Scientist: The target is an ASCH domain-containing protein from Sphingomonadales.

Target sequence: MVALSFKGQFAAPILAGTKRQTVRVQRKRPPRAGEPIQLYVGMRTKHCRKIMPDPICTEVCLIMITVDADHPELIAGITFDNRTHLGNVAIERFAVADGFAASEGTSARRAMGNFWMRHHGAGQFIGHVIRWEPN

Starting minibinder: MEEEEEFKEDIRKAVKKLKEGKISDFKAFFELARIASKFGLNLGKLYANSDEFVEKLEEGKFVEAIKILIKFLIKLMREKRKK

Computed backbone of the complex, before any changes:
Amino acid sequence: MVALSFKGQFAAPILAGTKRQTVRVQRKRPPRAGEPIQLYVGMRTKHCRKIMPDPICTEVCLIMITVDADHPELIAGITFDNRTHLGNVAIERFAVADGFAASEGTSARRAMGNFWMRHHGAGQFIGHVIRWEPN
Amino acid sequence: MEEEEEFKEDIRKAVKKLKEGKISDFKAFFELARIASKFGLNLGKLYANSDEFVEKLEEGKFVEAIKILIKFLIKLMREKRKK
Repeated sequence: MVALSFKGQFAAPILAGTKRQTVRVQRKRPPRAGEPIQLYVGMRTKHCRKIMPDPICTEVCLIMITVDADHPELIAGITFDNRTHLGNVAIERFAVADGFAASEGTSARRAMGNFWMRHHGAGQFIGHVIRWEPN
Repeated sequence: MEEEEEFKEDIRKAVKKLKEGKISDFKAFFELARIASKFGLNLGKLYANSDEFVEKLEEGKFVEAIKILIKFLIKLMREKRKK
């Protein structure tokens, strides 16, 4: 059973059901659709806690997210291994499902792009999107 | 120079796998993106400035997108070398 750790900011949207996916580095043993996954805040710390009862993974696919510091929305493109390339409206919806919210002066896409810049840097990130049944 | 030669060899290997049918076109596209990352090359400007590239991706024409991508990466590698 795969366990995933999240920053504290994602606990509330996971519990609310608005965050129903995460993007992770490609791993040797990714979760599979149909199996339960464990969602924690602060895994490997004294403050580790489970966010919700273990949801069922519904989808795992390869994803490429390209982030460019000079792009006005930061996220320049999102492509999946099922040949799908997301248009602008779909990228915004993707960012919301990933636990980001639009606010005054900033789209969810740009909020996700800022997060990506801080934690992964610019360039193309290739990994897995892992989706689950929302709370 | 050694870096640029390694880059070109990595590209050649990925293209060879595609031509031999050992990997699909979209897997080759992702492998080329990994090569770009290995050499510190960012694809962002291609998405921003090439309507043709985006169009090929939207149409699912990954072989055609790969041709555009490779030309762009060679250009970026040359620009990196000049710095």

All structures and binding outcomes here come from computation, not measurement.

What does R34→S + F62→E do to the binder?

Colleague: It makes a poorer predicted binder, so the starting design remains the template. In helix 2, R34 hydrogen-bonds to target Q26 and rests against I126; serine loses that bond and only grazes I126. In helix 5, F62 lies against target T79 and R83, whereas glutamate forms a salt bridge with R83. That bridge, even with new contacts from binder Y47, apparently cannot repay the losses.

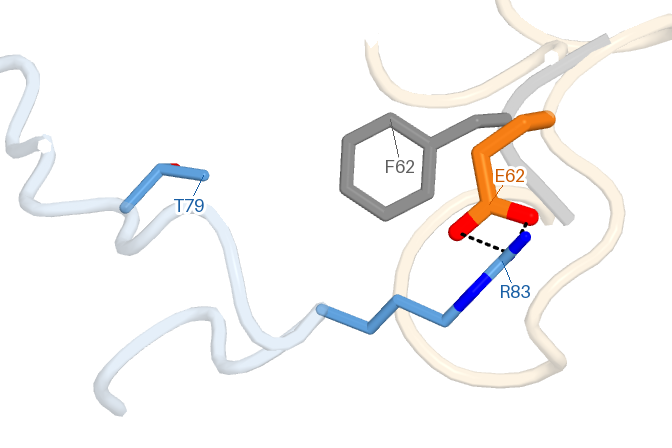
Binder F62→E beside target T79 and R83, with the old side chain gray, the new one orange and target residues blue. Here and below, any dashes link polar atoms that lie close in one sampled model; the text follows the consensus of the predictions, so the two can differ.

Scientist: What about E2→S + S50→N?

Colleague: This variant is a better predicted binder and becomes the template. Both positions sit in loops, and neither touches the target consistently before or after, so the contacts don't explain the gain.

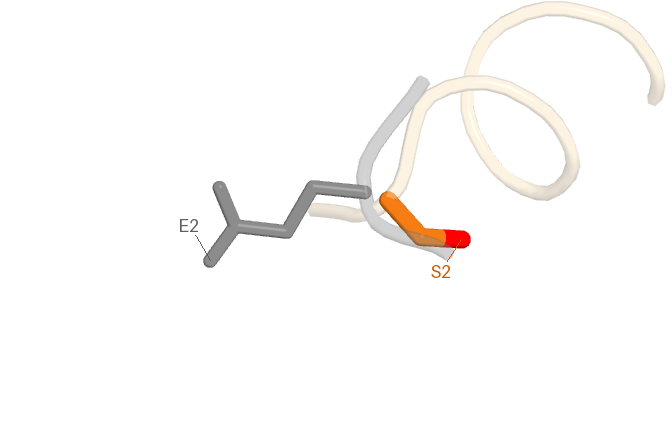
Binder E2→S, with no target residue near enough to draw.

Scientist: How does G44→W + Y47→S, both in helix 3, fare?

Colleague: It is a far poorer predicted binder, with no reliable placement on the target. In the template, G44 sits close to target T66, D68 and A76, while Y47 covers target T66, A76, G77 and H85. Tryptophan may not fit where glycine does, and serine cannot cover the surface a ring can. Either could be responsible.

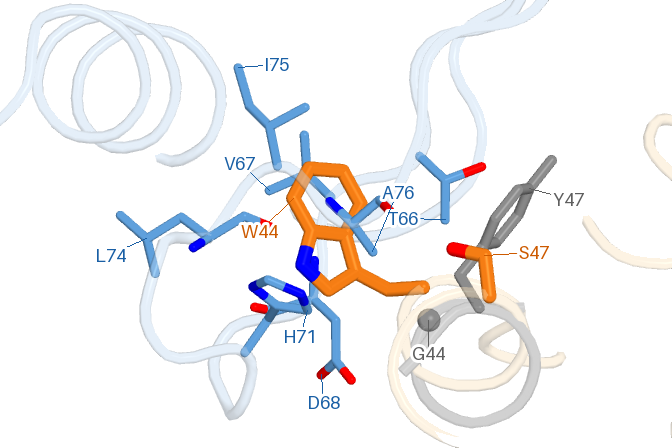
Binder G44→W + Y47→S laid onto the template's pose, near target T66, D68, H71 and A76.

Scientist: And R34→S + N42→I?

Colleague: That gives a much poorer predicted binder. Serine again gives up the bond to target Q26. The binder's loop residue N42 hydrogen-bonds to the backbone of target V67, which isoleucine's nonpolar side chain cannot do. It leans against target D68 instead, and binder K45 loses its salt bridge to that aspartate. These lost polar links probably outweigh the contacts gained elsewhere.

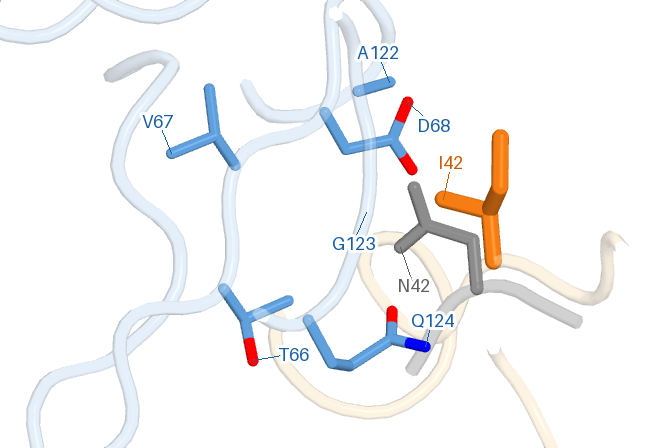
Binder N42→I among target V67, D68, G123 and Q124.

Scientist: What happens with A33→G + F39→H in helix 2?

Colleague: The result is a better predicted binder, and both changes enter the template. A33 rests on target M64, while glycine only brushes M64, Q124 and I126. Binder position 39 has no lasting contact either way, and binder N42 gains one with target D68. Removing the methyl group might let the helix settle more comfortably, but the two changes aren't tested separately.

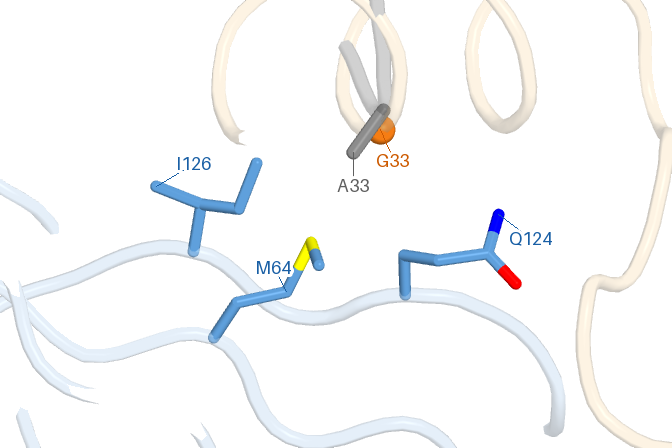
Binder A33→G facing target M64, Q124 and I126.

Scientist: Where does L43→H + K45→R lead?

Colleague: To a far poorer predicted binder. In the loop, histidine keeps leucine's backbone hydrogen bond and close contact with target Q124. In helix 3, however, K45's salt bridges to target D68 and D70 give way to a backbone hydrogen bond with D68, and binder N42 loses touch with that residue. Keeping a positive charge doesn't guarantee keeping the bridges; side-chain shape may matter too.

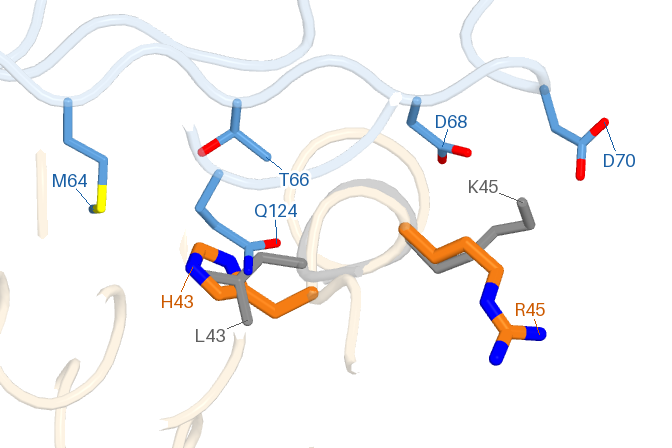
Binder L43→H + K45→R near target D68, D70 and Q124.

Scientist: Suppose helix 2 takes F29→N + R34→E.

Colleague: Then it is a much poorer predicted binder. F29 meets target M64, a natural pairing of aromatic ring and methionine, while asparagine makes no stable contact. Glutamate at binder position 34 still reaches target I126 but lacks the bond to Q26. Binder G60 also loses its backbone bond to target R83, and binder F62 leaves target T79, suggesting that the disturbance spreads.

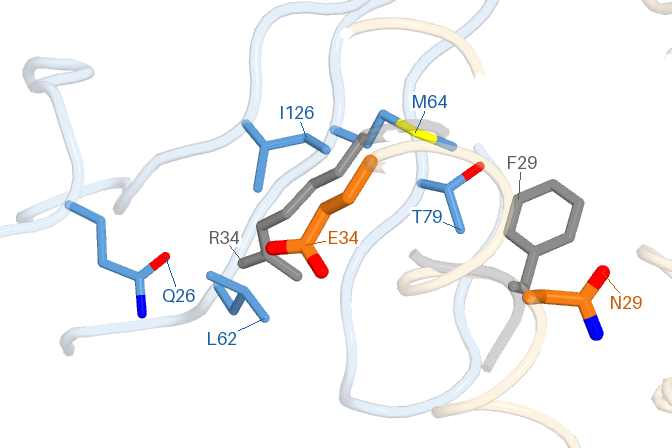
Binder F29→N + R34→E with target Q26, M64, T79 and I126.

Scientist: What comes of N42→D + A65→E?

Colleague: A far poorer predicted binder than the template. Aspartate is shaped like asparagine, but it loses the bond to the backbone of target V67 and puts a negative charge beside target D68. Repulsion is a plausible cause. Binder position 65, in helix 5, has no regular target contact in either form, though glutamate there could affect the fold.

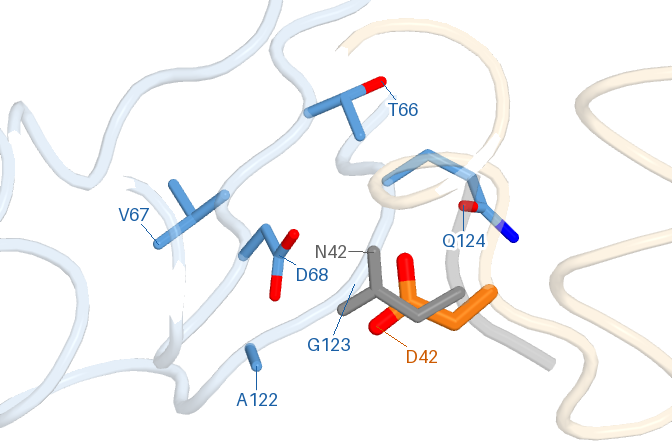
Binder N42→D next to target V67, D68 and G123.

Scientist: How about F30→R + F62→E?

Colleague: This is a much poorer predicted binder, and it docks differently. F30, in helix 2, spreads over a largely nonpolar patch that includes target L62, I63, M64, F80 and I126. Arginine ends up by target V25 and F125, hydrogen-bonding to H120. Binder position 62 moves from target T79 and R83 to the fringe of Q26, R27 and K28. The cost of burying a charge on the original patch may drive the move.

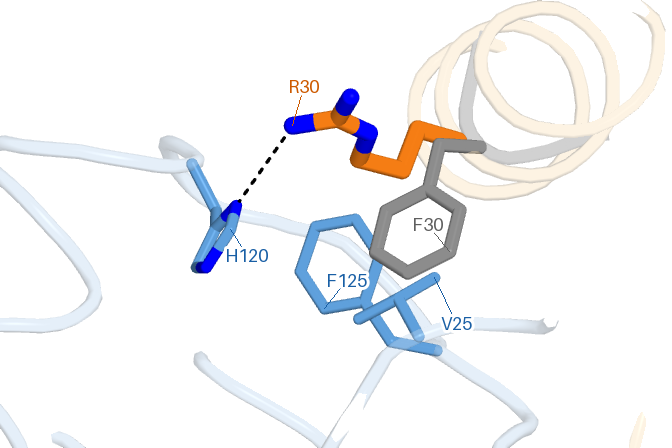
Binder F30→R near target V25, H120 and F125, with the old binder laid onto the new pose.

Scientist: And D25→K + G33→V, both in helix 2?

Colleague: They also yield a far poorer predicted binder in an altered pose. D25 forms a salt bridge with target R83; lysine reverses the charge and finds no steady partner. Valine at binder position 33 only skims target Q124. Its branched side chain may be too bulky for a spot that accepts alanine or glycine, though the charge reversal alone could account for the result.

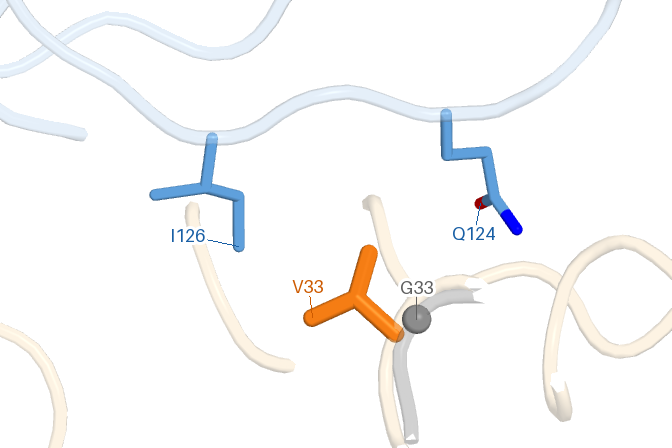
Binder G33→V near target Q124 and I126, with the old binder laid onto the new pose.

Scientist: What is the effect of L43→F + G44→Y?

Colleague: The variant is a much poorer predicted binder. Phenylalanine keeps the contacts with target Q124 and adds M64, while tyrosine reaches target V67, D68, A122 and G123. But binder S37 and N42 lose their hydrogen bonds to the target backbone at Q124 and V67, respectively. The added bulk seems to gain surface at the expense of those bonds.

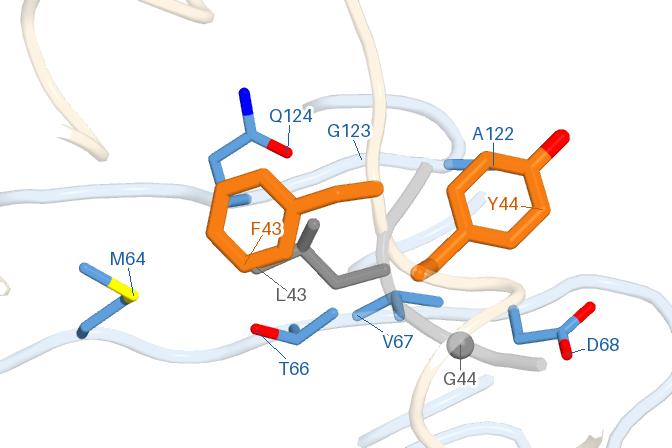
Binder L43→F + G44→Y among target M64, V67, D68, G123 and Q124.

Scientist: What about E31→D + L43→F?

Colleague: That pair makes a better predicted binder and is carried forward as the template. Position 31, in helix 2, has no persistent target contact with either acid. F43 holds target Q124 as leucine does, binder F29 gains target T79, and binder N42 shifts from target D68 toward G123. The ring may improve the fit, although neither change is isolated. Its acceptance here points to Y44 as the likely problem in the previous variant.

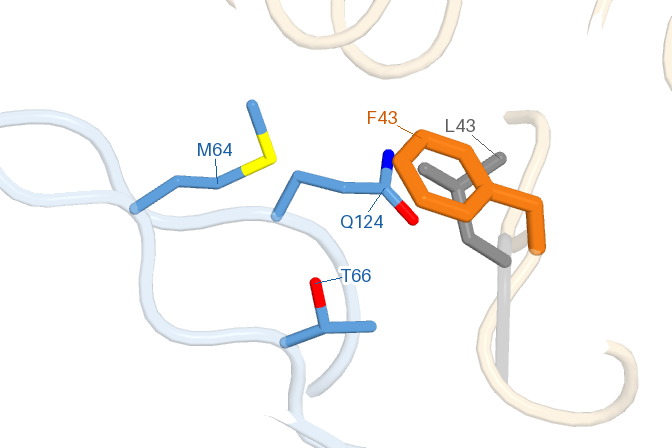
Binder L43→F beside target M64, T66 and Q124.

Scientist: How does A36→Q + Y47→M compare?

Colleague: It comes out a far poorer predicted binder. In helix 2, A36 hardly reaches target Q124. Glutamine hydrogen-bonds to it, as binder N42 now does, but binder S37 loses its bonds to that residue's backbone and side chain. Methionine keeps Y47's contacts with target T66, A76 and H85 but misses G77. Competition for target Q124 and loss of the flat ring are both plausible causes.

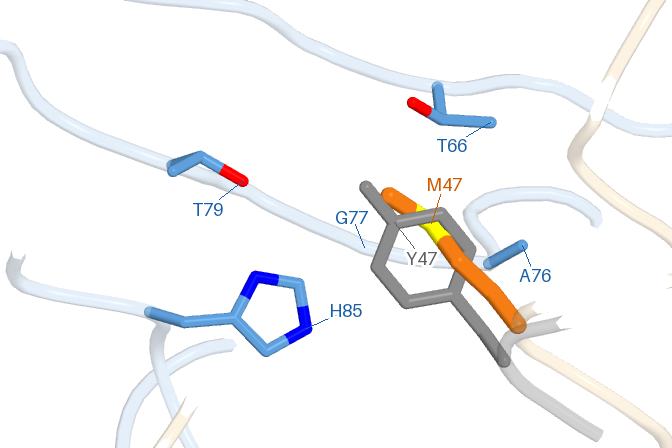
Binder Y47→M against target T66, A76, G77 and H85.

Scientist: And F26→N + Y47→S?

Colleague: A much poorer predicted binder, for which no dependable bound arrangement emerges. In the template, F26 in helix 2 lies against target D81 and R83, and Y47 covers the target strands around A76 and H85. Replacing both rings with small polar groups probably removes too much contact surface.

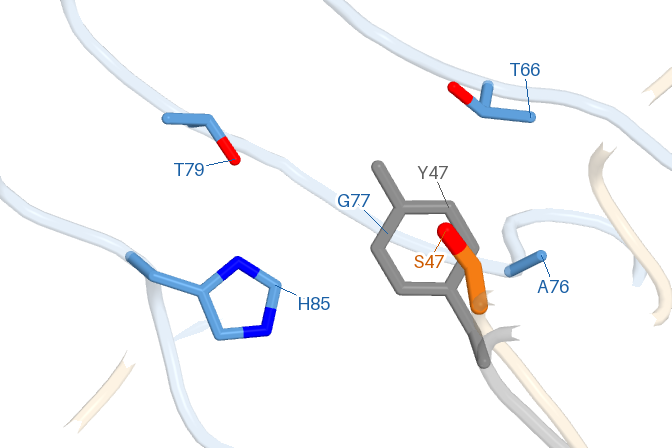
Binder Y47→S laid onto the template's pose, by target T66, A76, G77 and H85.

Scientist: What does F43→L + G44→S give?

Colleague: A poorer predicted binder. The restored leucine keeps the contacts with target Q124. Serine hydrogen-bonds to target D68, which glycine only brushes, but binder K45 loses its salt bridges to both D68 and D70. Even a small side chain here may displace a more valuable interaction, though losing phenylalanine could also contribute.

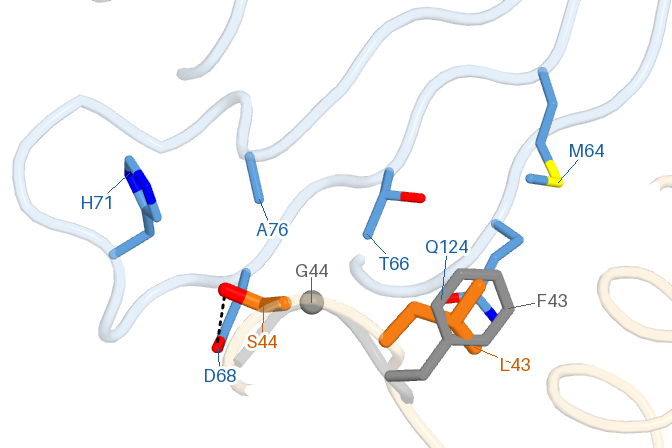
Binder F43→L + G44→S near target M64, T66, D68 and Q124.

Scientist: How does N42→Q + Y47→S turn out?

Colleague: It is a far poorer predicted binder. Glutamine touches target A122 and G123 but loses asparagine's bond to the V67 backbone, perhaps because it holds the amide farther out. Of tyrosine's partners on the target, serine retains only A76. A new contact between binder A48 and target H71 apparently does little to compensate.

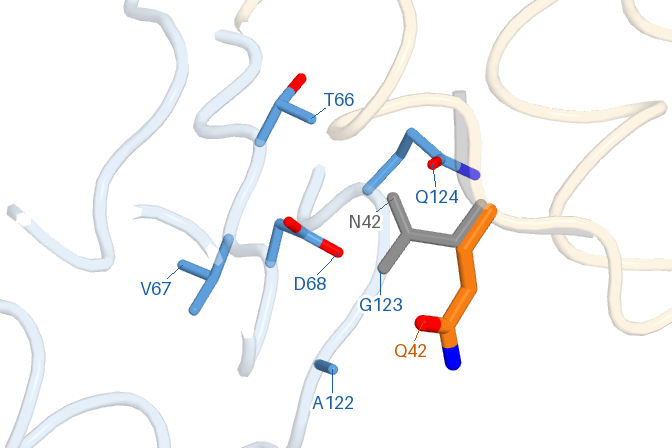
Binder N42→Q beside target V67, A122 and G123.

Scientist: What happens with K27→L + F30→I in helix 2?

Colleague: Predicted binding is about the same, so the template stays. Leucine gives up K27's salt bridge with target D81 and just grazes L62. Isoleucine covers less than F30 but meets target L62, M64 and I126, while binder F26 extends to target T79 and F80, and binder F43 to target M64. Those rings may make up for the smaller hydrophobic side chain.

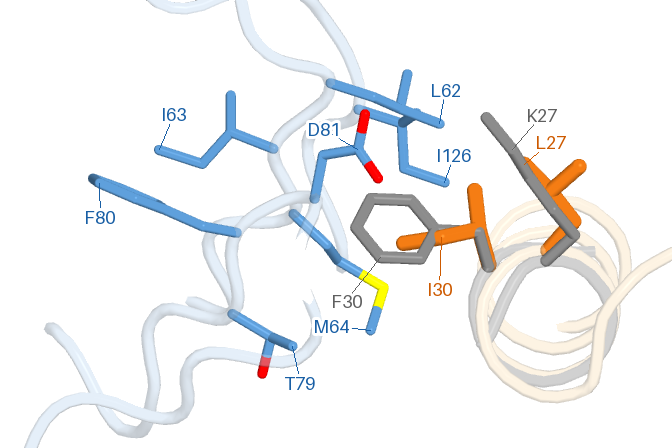
Binder K27→L + F30→I with target L62, M64, D81 and I126.

Scientist: Which design is best overall?

Colleague: The template carrying E2→S + E31→D + A33→G + F39→H + L43→F + S50→N. It is a far better predicted binder than the start, with a confidently modelled interface.

Final sequence: MSEEEEFKEDIRKAVKKLKEGKISDFKAFFDLGRIASKHGLNFGKLYANNDEFVEKLEEGKFVEAIKILIKFLIKLMREKRKK

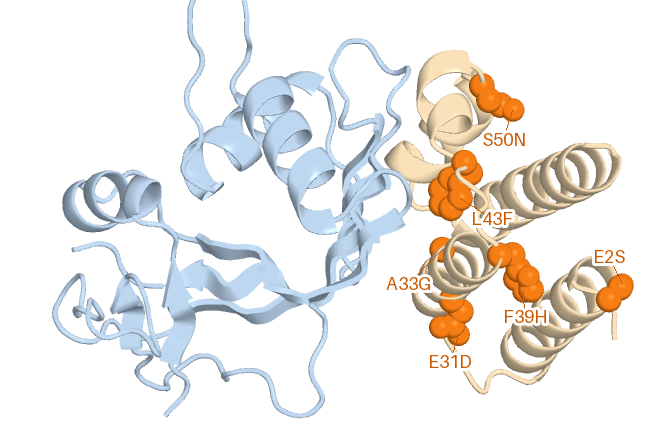
The final complex, with the target pale blue, the binder pale orange and side chains that differ from the start as orange spheres.

Scientist: So what does this target want from a binder?

Colleague: The predictions favor hydrophobic cover over its strands: binder F29 and F30 around target M64, binder F26 and F62 against target R83, and binder Y47 and L57 by target H85. On the binder, position 30 appears to accept isoleucine, whereas every variant lacking Y47 does far worse.

They also favor precisely placed polar groups. Binder R34 bonds to target Q26, binder N42 to the backbone of target V67, and binder S37 and the backbones of L41 and F43 to target Q124. Binder D25 pairs with target R83, and binder K45 with target D68 and D70.

Because the changes come in pairs, rules for single positions are inferences. Still, the predictions favor keeping binder position 33 small, glycine at 44, asparagine at 42 and tyrosine at 47. They argue against charge at 30, small polar replacements for the interface rings, and new contacts that cost the binder the existing bonds of S37, N42 or K45.